# Reading the Interface: Substitutions in a Minibinder Against Diadenosine Tetraphosphate Hydrolase

The target is diadenosine tetraphosphate hydrolase from Candidatus Uhrbacteria.

Target sequence: MYNHAPDDYVCPICLAIRGKETEQTMIKQDDIFYKDNFVVGFIGSKAVKGNEGHPLIVPFGHYENIYDLPEDVAARIIEVVIKTAKALKEVRKADGVNLIQNNEPTAGQHAFHFHLHVFPRFVGDDFEKELWRGKKINPEERVKFAKDLREWFTK

Starting minibinder sequence: GEYEDTEGGLALEIELNGYEISFWKVSDTKPKPYEVIIINKENKNDVKQLFITKEEFEKAKKLYRKLQ

Backbone model:
Amino acid sequence: MYNHAPDDYVCPICLAIRGKETEQTMIKQDDIFYKDNFVVGFIGSKAVKGNEGHPLIVPFGHYENIYDLPEDVAARIIEVVIKTAKALKEVRKADGVNLIQNNEPTAGQHAFHFHLHVFPRFVGDDFEKELWRGKKINPEERVKFAKDLREWFTK
Amino acid sequence: GEYEDTEGGLALEIELNGYEISFWKVSDTKPKPYEVIIINKENKNDVKQLFITKEEFEKAKKLYRKLQ
Repeated sequence: MYNHAPDDYVCPICLAIRGKETEQTMIKQDDIFYKDNFVVGFIGSKAVKGNEGHPLIVPFGHYENIYDLPEDVAARIIEVVIKTAKALKEVRKADGVNLIQNNEPTAGQHAFHFHLHVFPRFVGDDFEKELWRGKKINPEERVKFAKDLREWFTK
Repeated sequence: GEYEDTEGGLALEIELNGYEISFWKVSDTKPKPYEVIIINKENKNDVKQLFITKEEFEKAKKLYRKLQ
């Protein structure tokens, strides 16, 4: 276990996915498009220009990184990731999908709860350039992306 | 209130002296399988998160029942 979170770390992902958000919490309830006992899917609060509104898939339990993740939880995450990628193909007409998951601060992990990014890709996008330049987007814009995926997951 | 088989594992939720305390079963395999989130309702920047054992959760549940 290679954990970096401070002893008194308050996980914003845990708060949001349990409905305990504050006014300052970047992740809102309306960002959630999928939830079960093991896995939650929500639209990230930062957007990559050209690839806006990408999903994040997280365990419902608090596991900081890939080293901490139980295999049965990991399997459920991948099952939801598969569905999410197919949803992006249909809902967003994505030409491709990237899966990105960062472990430890050196690799770009800044929230200490396992989260797997599912990025829709498009022919001609500038993804490599824009990936680490992500900007916060308004909750109103995120809700639209979440709504479309939620409808796909519920039919 | 007390809960069973909830989506997301919510097991117990208490309001006490201006604090909201929720207990979530988040693992079947970890030695501390219950997550506790404590929020001060008068200062939402005052939030605590910790993990407890099943035995500790059962004690908390018994105390809650005695206060009802």

Every structure and every outcome below is computed; none has been measured in an assay.

## Isoleucine in place of Val26

Gain, loss or no change in predicted binding from isoleucine in place of Val26, a loop residue of the starting design?

Result: Loss. The mutant is predicted to bind less well, so the starting design stays the current lead. Val26 packs against the target's Gly61, and its backbone hydrogen-bonds to the target's Tyr63. The mutant's complex is not predicted confidently enough to show what Ile26 does instead. The substitution adds only a little greasy bulk, so a tight fit beside Gly61 is a possible reason, not an established one.

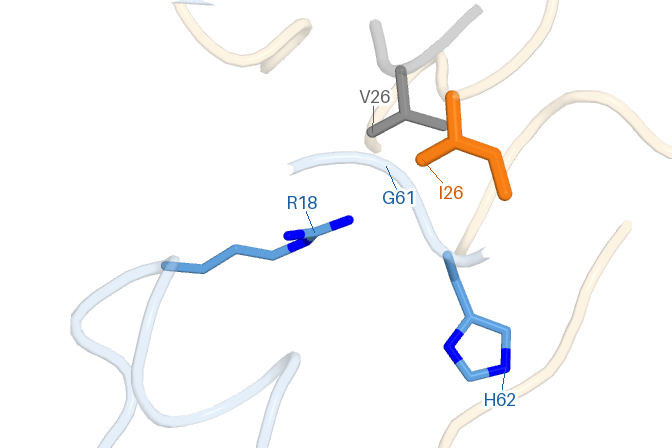
Close-up of isoleucine in place of Val26, with the old side chain in gray, the new one in orange and the target's Arg18, Gly61 and His62 in blue. Here and below, any dashes link polar atoms that lie close in one sampled model; the text counts only contacts that most of the models share.

## Glutamine in place of Lys30

Which better describes the mutant with glutamine in place of Lys30, in a binder loop: a stronger predicted binder than the current lead, or a weaker one?

Result: A weaker one, by prediction, and Lys30 stays. In the current lead, Lys30 packs on the target's Tyr63 and forms a salt bridge with its Asp68. Glutamine is polar but uncharged, so it cannot keep that salt bridge, which probably contributes to the loss. Its own contacts cannot be read with any confidence.

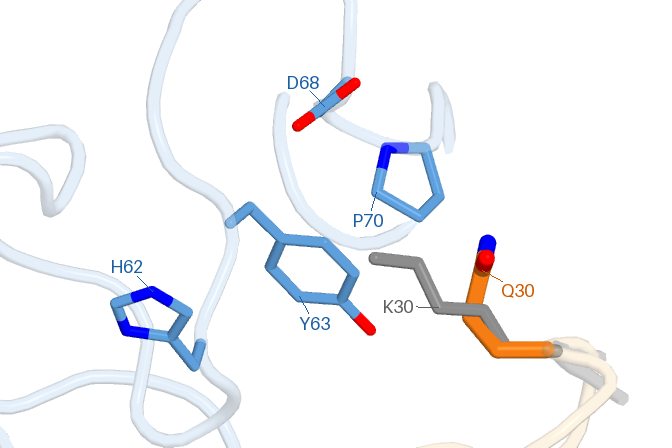
Close-up of glutamine in place of Lys30, with the target's His62, Tyr63, Asp68 and Pro70.

## Tryptophan in place of Ile37

Predict the direction in which tryptophan in place of Ile37, on the binder's third strand, shifts affinity for the target.

Result: Downward; affinity is predicted to drop, and the current lead is unchanged. Ile37 packs on the target's Leu15 and Arg18. Tryptophan is also largely hydrophobic but much bigger, so this spot may lack room for it. No reliable arrangement emerges for the new side chain, which leaves that as an inference.

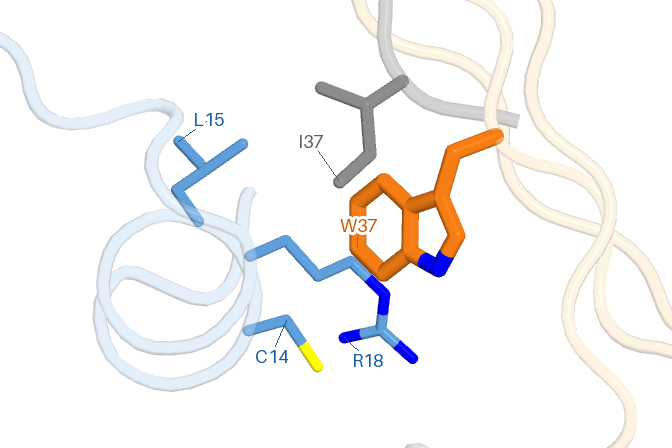
Close-up of tryptophan in place of Ile37, with the target's Cys14, Leu15 and Arg18.

## Tyrosine in place of Ser22

Does tyrosine in place of Ser22, on the second strand, represent an improvement in predicted binding to the target?

Result: No, a regression in the prediction, and Ser22 remains. Ser22 makes only marginal contact with the target's Lys20, so little is given up by removing it. The trouble more likely comes from what is added: a large aromatic ring where a small side chain sat. The model does not place that ring with confidence.

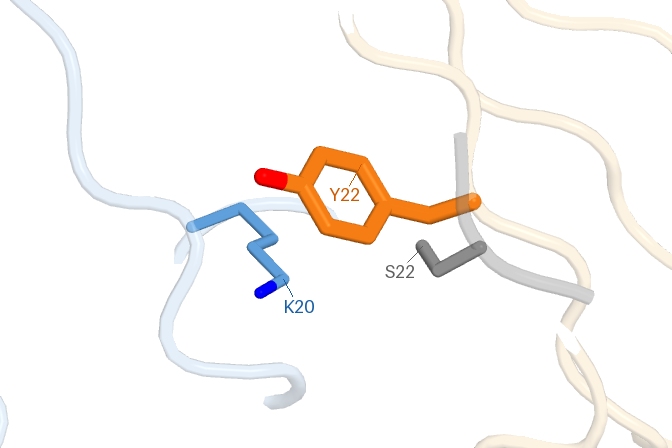
Close-up of tyrosine in place of Ser22, with the target's Lys20.

## Threonine in place of Ile37

Gain, loss or no change in predicted binding from threonine in place of Ile37, the strand residue that packs on the target's Leu15 and Arg18?

Result: Loss. The mutant is predicted to be weaker, and the current lead keeps Ile37. Threonine is smaller and more polar than isoleucine, so it probably offers Leu15 a poorer hydrophobic partner. Its contacts are too uncertain to describe. Together with the tryptophan mutant, this suggests that position 37 suits a greasy side chain of moderate size.

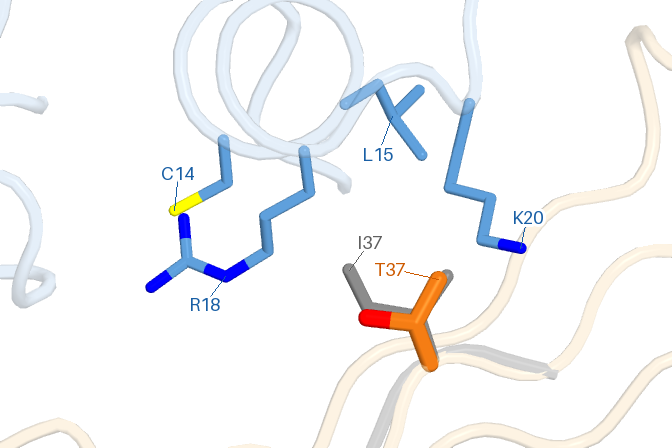
Close-up of threonine in place of Ile37, the mutant laid onto the earlier design's pose, with the target's Cys14, Leu15, Arg18 and Lys20.

## Threonine in place of Val47

Which better describes the mutant with threonine in place of Val47, on the fourth strand: a stronger predicted binder than the current lead, or a weaker one?

Result: A weaker one, as modelled, and Val47 is retained. Val47 packs on two hydrophobic target residues, Val10 and Leu15. Threonine is close to valine in size but carries a hydroxyl group, so added polarity in a greasy patch is the likelier problem. The mutant's own interface is not resolved well enough to confirm this.

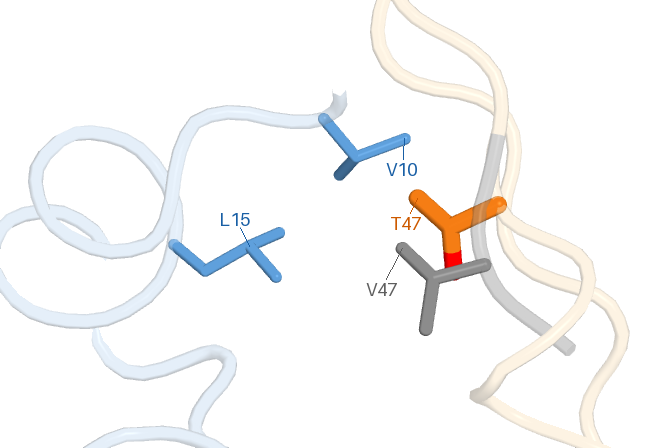
Close-up of threonine in place of Val47, with the target's Val10 and Leu15.

## Glutamate in place of Lys44

Predict the direction in which glutamate in place of Lys44, in a binder loop, shifts affinity for the target.

Result: Downward; affinity is expected to drop, and Lys44 stays in the current lead. Lys44 sits at the edge of the interface, with only slight contact to the target's Thr22. The substitution turns a positive charge into a negative one, and the target's Glu23 is next along its chain, so repulsion may play a part. With no trustworthy pose for Glu44, the cause stays open.

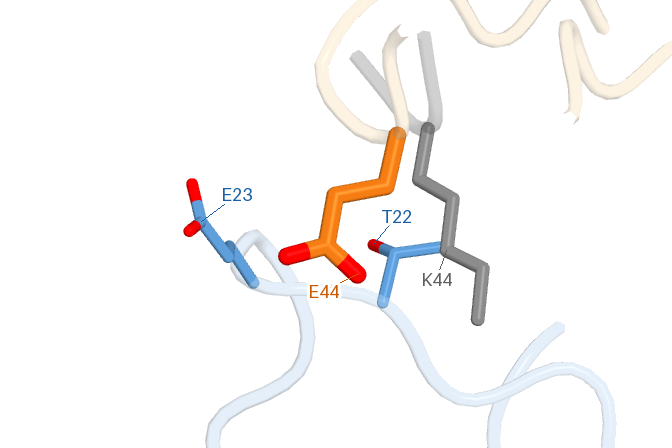
Close-up of glutamate in place of Lys44, with the target's Thr22 and Glu23.

## Tyrosine in place of Trp24

Does tyrosine in place of Trp24, on the second strand, represent an improvement in predicted binding to the target?

Result: No, a predicted regression, and Trp24 is kept. Trp24 packs on the target's Arg18 and Phe60. Tyrosine is aromatic too, but smaller, so it likely covers less of that surface. Keeping an aromatic ring is evidently not enough for the prediction, though the mutant's contacts cannot be read directly.

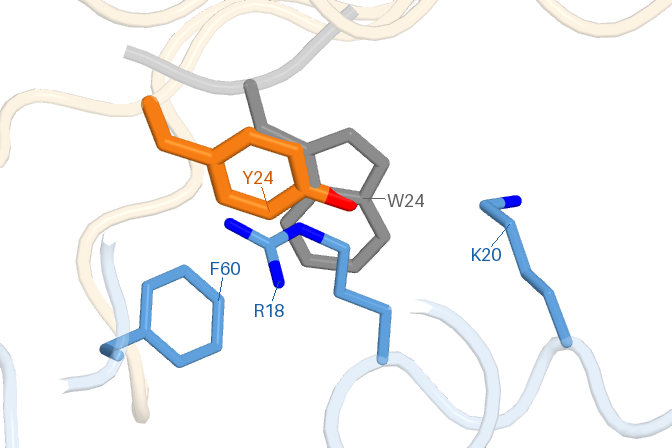
Close-up of tyrosine in place of Trp24, with the target's Arg18, Lys20 and Phe60.

## Valine in place of Phe51

Gain, loss or no change in predicted binding from valine in place of Phe51, on the fourth strand?

Result: No change. The mutant is predicted to bind about as well as the current lead, which is not replaced. Phe51 packs on the target's His62, while Val51 has no lasting contact with the target. Ile37 also loses its packing on Arg18. The contacts alone would suggest a loss, so they do not explain the result; Phe51's packing seems to count for little here.

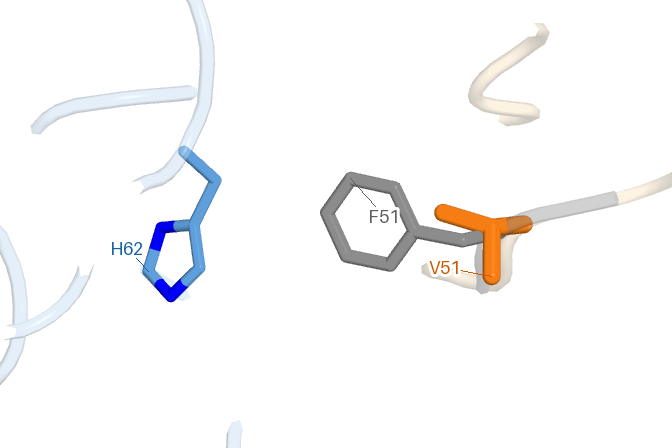
Close-up of valine in place of Phe51, with the target's His62.

## Tyrosine in place of Phe51

Which better describes the mutant with tyrosine in place of Phe51: a stronger predicted binder than the current lead, or a weaker one?

Result: A stronger one, by prediction, and this mutant becomes the current lead. Phe51 packs on the target's His62; Tyr51 only grazes His62 and Cys14. Elsewhere, the backbone of Asn45 gains a hydrogen bond to the target's Gln24, while Val26 loses its packing on Gly61 and Lys30 its salt bridge with Asp68. That tally does not account for the gain. Tyrosine keeps the ring and adds a polar hydroxyl, but how this helps is unclear.

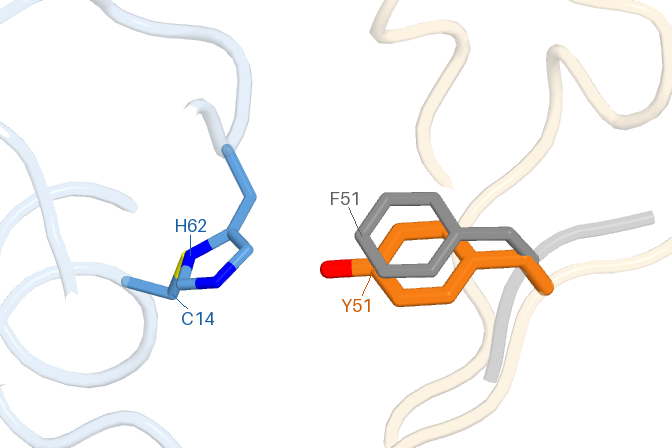
Close-up of tyrosine in place of Phe51, with the target's Cys14 and His62.

## Isoleucine in place of Val26, with Tyr51 present

The current lead now carries Tyr51, and its Val26 packs on the target's Phe60. Predict the direction in which isoleucine in place of Val26 shifts affinity for the target in this background.

Result: Downward; affinity is again predicted to drop, and Val26 stays. The substitution adds a little hydrophobic bulk, as it does in the starting design, and a tight fit remains a plausible reason. The new side chain's position is too uncertain to test that idea.

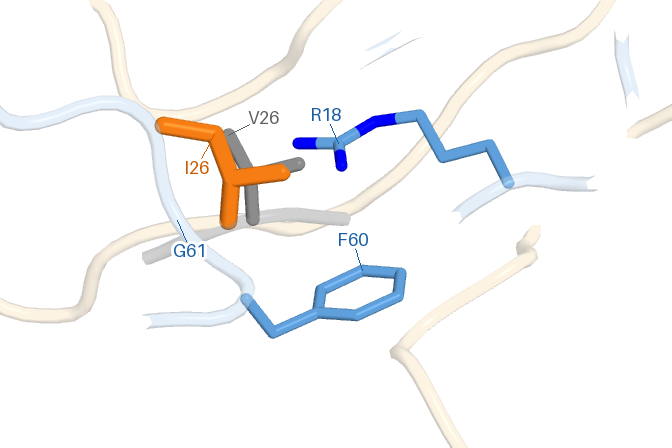
Close-up of isoleucine in place of Val26, with the target's Arg18, Phe60 and Gly61.

## Methionine in place of Gln49

Does methionine in place of Gln49, on the fourth strand, represent an improvement in predicted binding to the target?

Result: No; predicted binding is neither better nor worse, and the current lead keeps Gln49. The side chain of Gln49 hydrogen-bonds to the backbone of the target's Cys11. Met49 gives that up and packs on Val10, Cys11, Cys14 and Leu15. The backbone hydrogen bond from Glu7 to the target's Asn37 also disappears. New hydrophobic packing may roughly offset the lost hydrogen bonds.

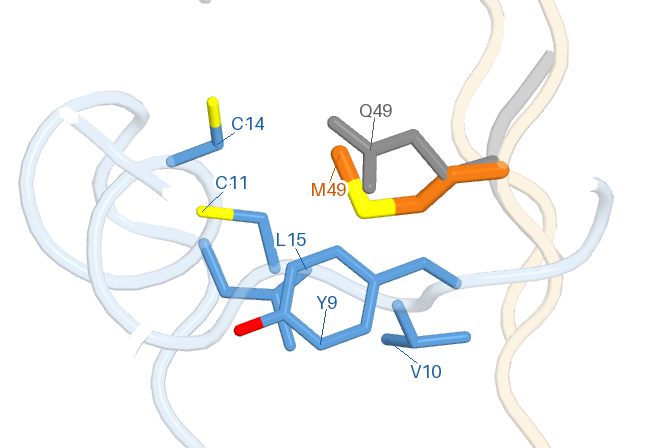
Close-up of methionine in place of Gln49, with the target's Tyr9, Val10, Cys11, Cys14 and Leu15.

## Proline in place of Gln49

Gain, loss or no change in predicted binding from proline in place of Gln49, at the same strand position?

Result: Loss, and a large one. The mutant is predicted to be far weaker, so Gln49 stays. Proline cannot make the side-chain hydrogen bond that Gln49 makes to Cys11, and it is a poor fit within a strand, so it may disturb the binder itself. No dependable complex is predicted from which to check.

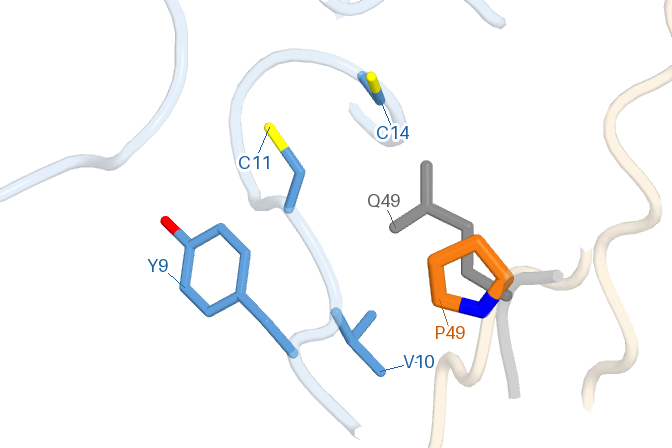
Close-up of proline in place of Gln49, the mutant laid onto the earlier design's pose, with the target's Tyr9, Val10, Cys11 and Cys14.

## Tyrosine in place of Glu20

Which better describes the mutant with tyrosine in place of Glu20, on the second strand: a stronger predicted binder than the current lead, or a weaker one?

Result: A weaker one, and by a wide margin in the prediction; Glu20 is retained. Glu20 forms a salt bridge with the target's Lys20. Tyrosine has no negative charge to offer that lysine, which is a likely part of the loss. Where the tyrosine would settle is not confidently predicted.

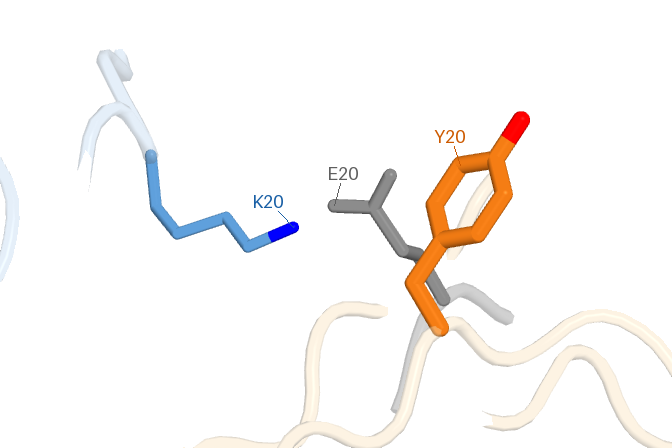
Close-up of tyrosine in place of Glu20, with the target's Lys20.

## Isoleucine in place of Val26, glutamine in place of Glu35 and methionine in place of Gln49

Predict the direction in which these three substitutions, made together in the current lead, shift affinity for the target. Position 26 is in a loop, 35 on the third strand and 49 on the fourth.

Result: Upward; affinity is predicted to rise, and the triple mutant becomes the current lead. Val26 packs on the target's Phe60, and Ile26 on Gly61. Glu35's salt bridge with Arg18 gives way to a hydrogen bond from Gln35 to Arg18, plus packing on Cys14. Met49 trades Gln49's hydrogen bond to Cys11's backbone for packing on Val10, Cys11, Cys14 and Leu15. Ile37 loses its packing on Arg18.

Alone, Ile26 is predicted to be worse and Met49 neutral, while Gln35 has no test of its own. The gain therefore belongs to the combination, perhaps helped by the wider packing.

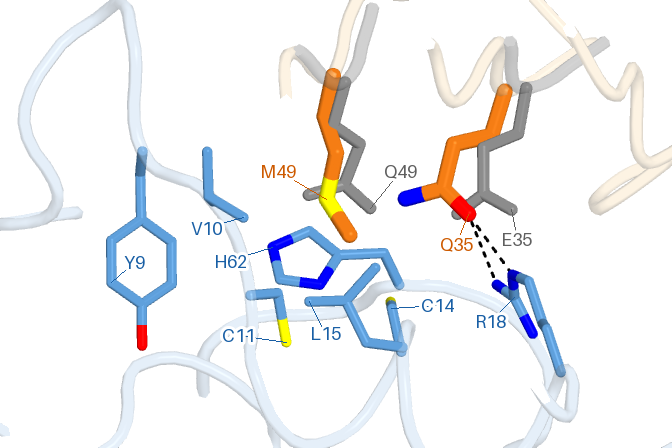
Close-up of methionine in place of Gln49 and glutamine in place of Glu35, with the target's Tyr9, Val10, Cys11, Cys14, Leu15, Arg18 and His62.

## Arginine in place of Glu13, asparagine in place of Gln35 and phenylalanine in place of Tyr51

Do these three substitutions, on the first, third and fourth strands, together represent an improvement in predicted binding to the target?

Result: No, a severe predicted regression, and none is carried forward. In the current lead, Glu13 forms a salt bridge with the target's Lys20, Gln35 packs on Cys14 and hydrogen-bonds to Arg18, and Tyr51 packs on His62. Arginine would set a positive charge near Lys20, a plausible source of repulsion. Still, the three changes come together and the mutant's contacts are unreadable, so the damage cannot be divided among them.

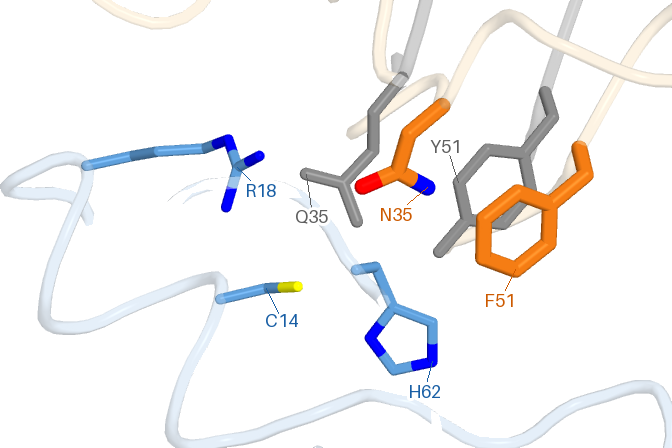
Close-up of asparagine in place of Gln35 and phenylalanine in place of Tyr51, with the target's Cys14, Arg18 and His62.

## Aspartate in place of Tyr3

Gain, loss or no change in predicted binding from aspartate in place of Tyr3, in the loop near the start of the binder?

Result: Gain. The mutant is predicted to bind better and becomes the current lead. Tyr3 has no lasting contact with the target, and Asp3 only brushes Asn37. The clearer changes are nearby: Asp5 now packs on the target's Phe38 and forms a salt bridge with Arg76, and Glu7 hydrogen-bonds to Tyr63. These new contacts may explain the gain, but how Asp3 brings them about is not evident.

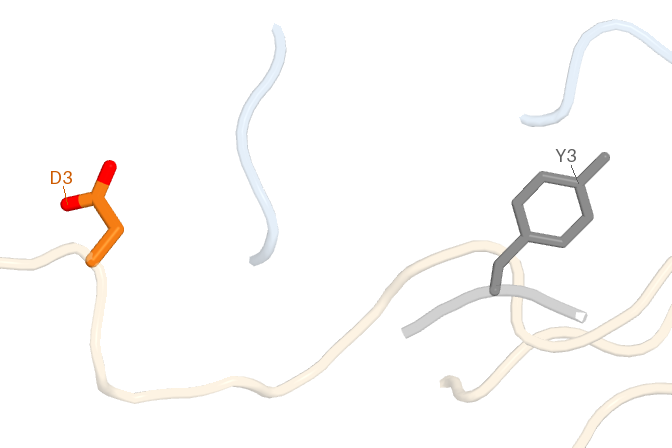
Close-up of aspartate in place of Tyr3, the old binder laid onto the new pose, with no target residue close enough to be drawn.

## The final design

The best design overall is this last mutant. It carries Asp3, Ile26, Gln35, Met49 and Tyr51, and it is predicted to bind far better than the starting design.

Final minibinder sequence: GEDEDTEGGLALEIELNGYEISFWKISDTKPKPYQVIIINKENKNDVKMLYITKEEFEKAKKLYRKLQ

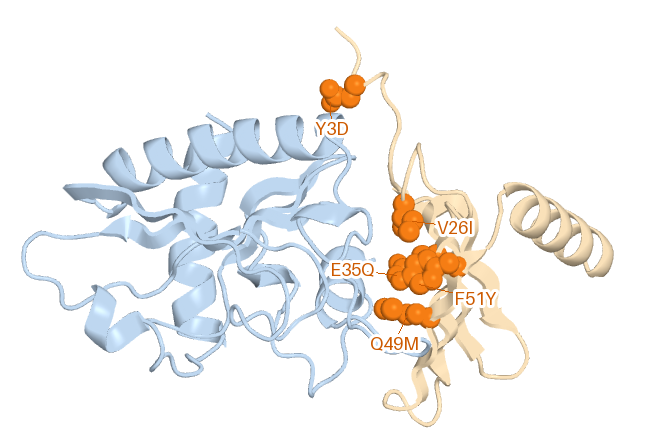
The whole final complex, with the target in pale blue, the binder in pale orange and the side chains that differ from the start shown as orange spheres.

## What this target wants from a binder

The predictions favor a hydrophobic core on the binder's strands, facing the target's Val10, Cys11, Cys14 and Leu15. Position 37 suits isoleucine: both the bulkier tryptophan and the more polar threonine are predicted to be worse. Position 47 favors valine over threonine. Position 49 accepts glutamine or methionine, but proline is best avoided.

Around that core, charge should complement the target. Glu20 opposite the target's Lys20 looks important, since tyrosine there is predicted to be far worse. Glu13 faces the same lysine, though its replacement is tested only alongside two others. Lys30 is favored over glutamine near Asp68, and Lys44 over glutamate. In the opening loop, Asp3 is favored over tyrosine, and in the final model Asp5 pairs with Arg76.

Aromatic positions differ in their demands. Trp24, against Arg18 and Phe60, is favored over tyrosine. At position 51, tyrosine is favored over phenylalanine, which valine merely matches, for reasons the contacts do not reveal. Ser22 should stay small rather than become tyrosine.

Two preferences remain in doubt. Ile26 is predicted to hurt alone but belongs to a helpful combination, and Gln35 is tested only within groups. Both are best judged in context, not adopted as general rules.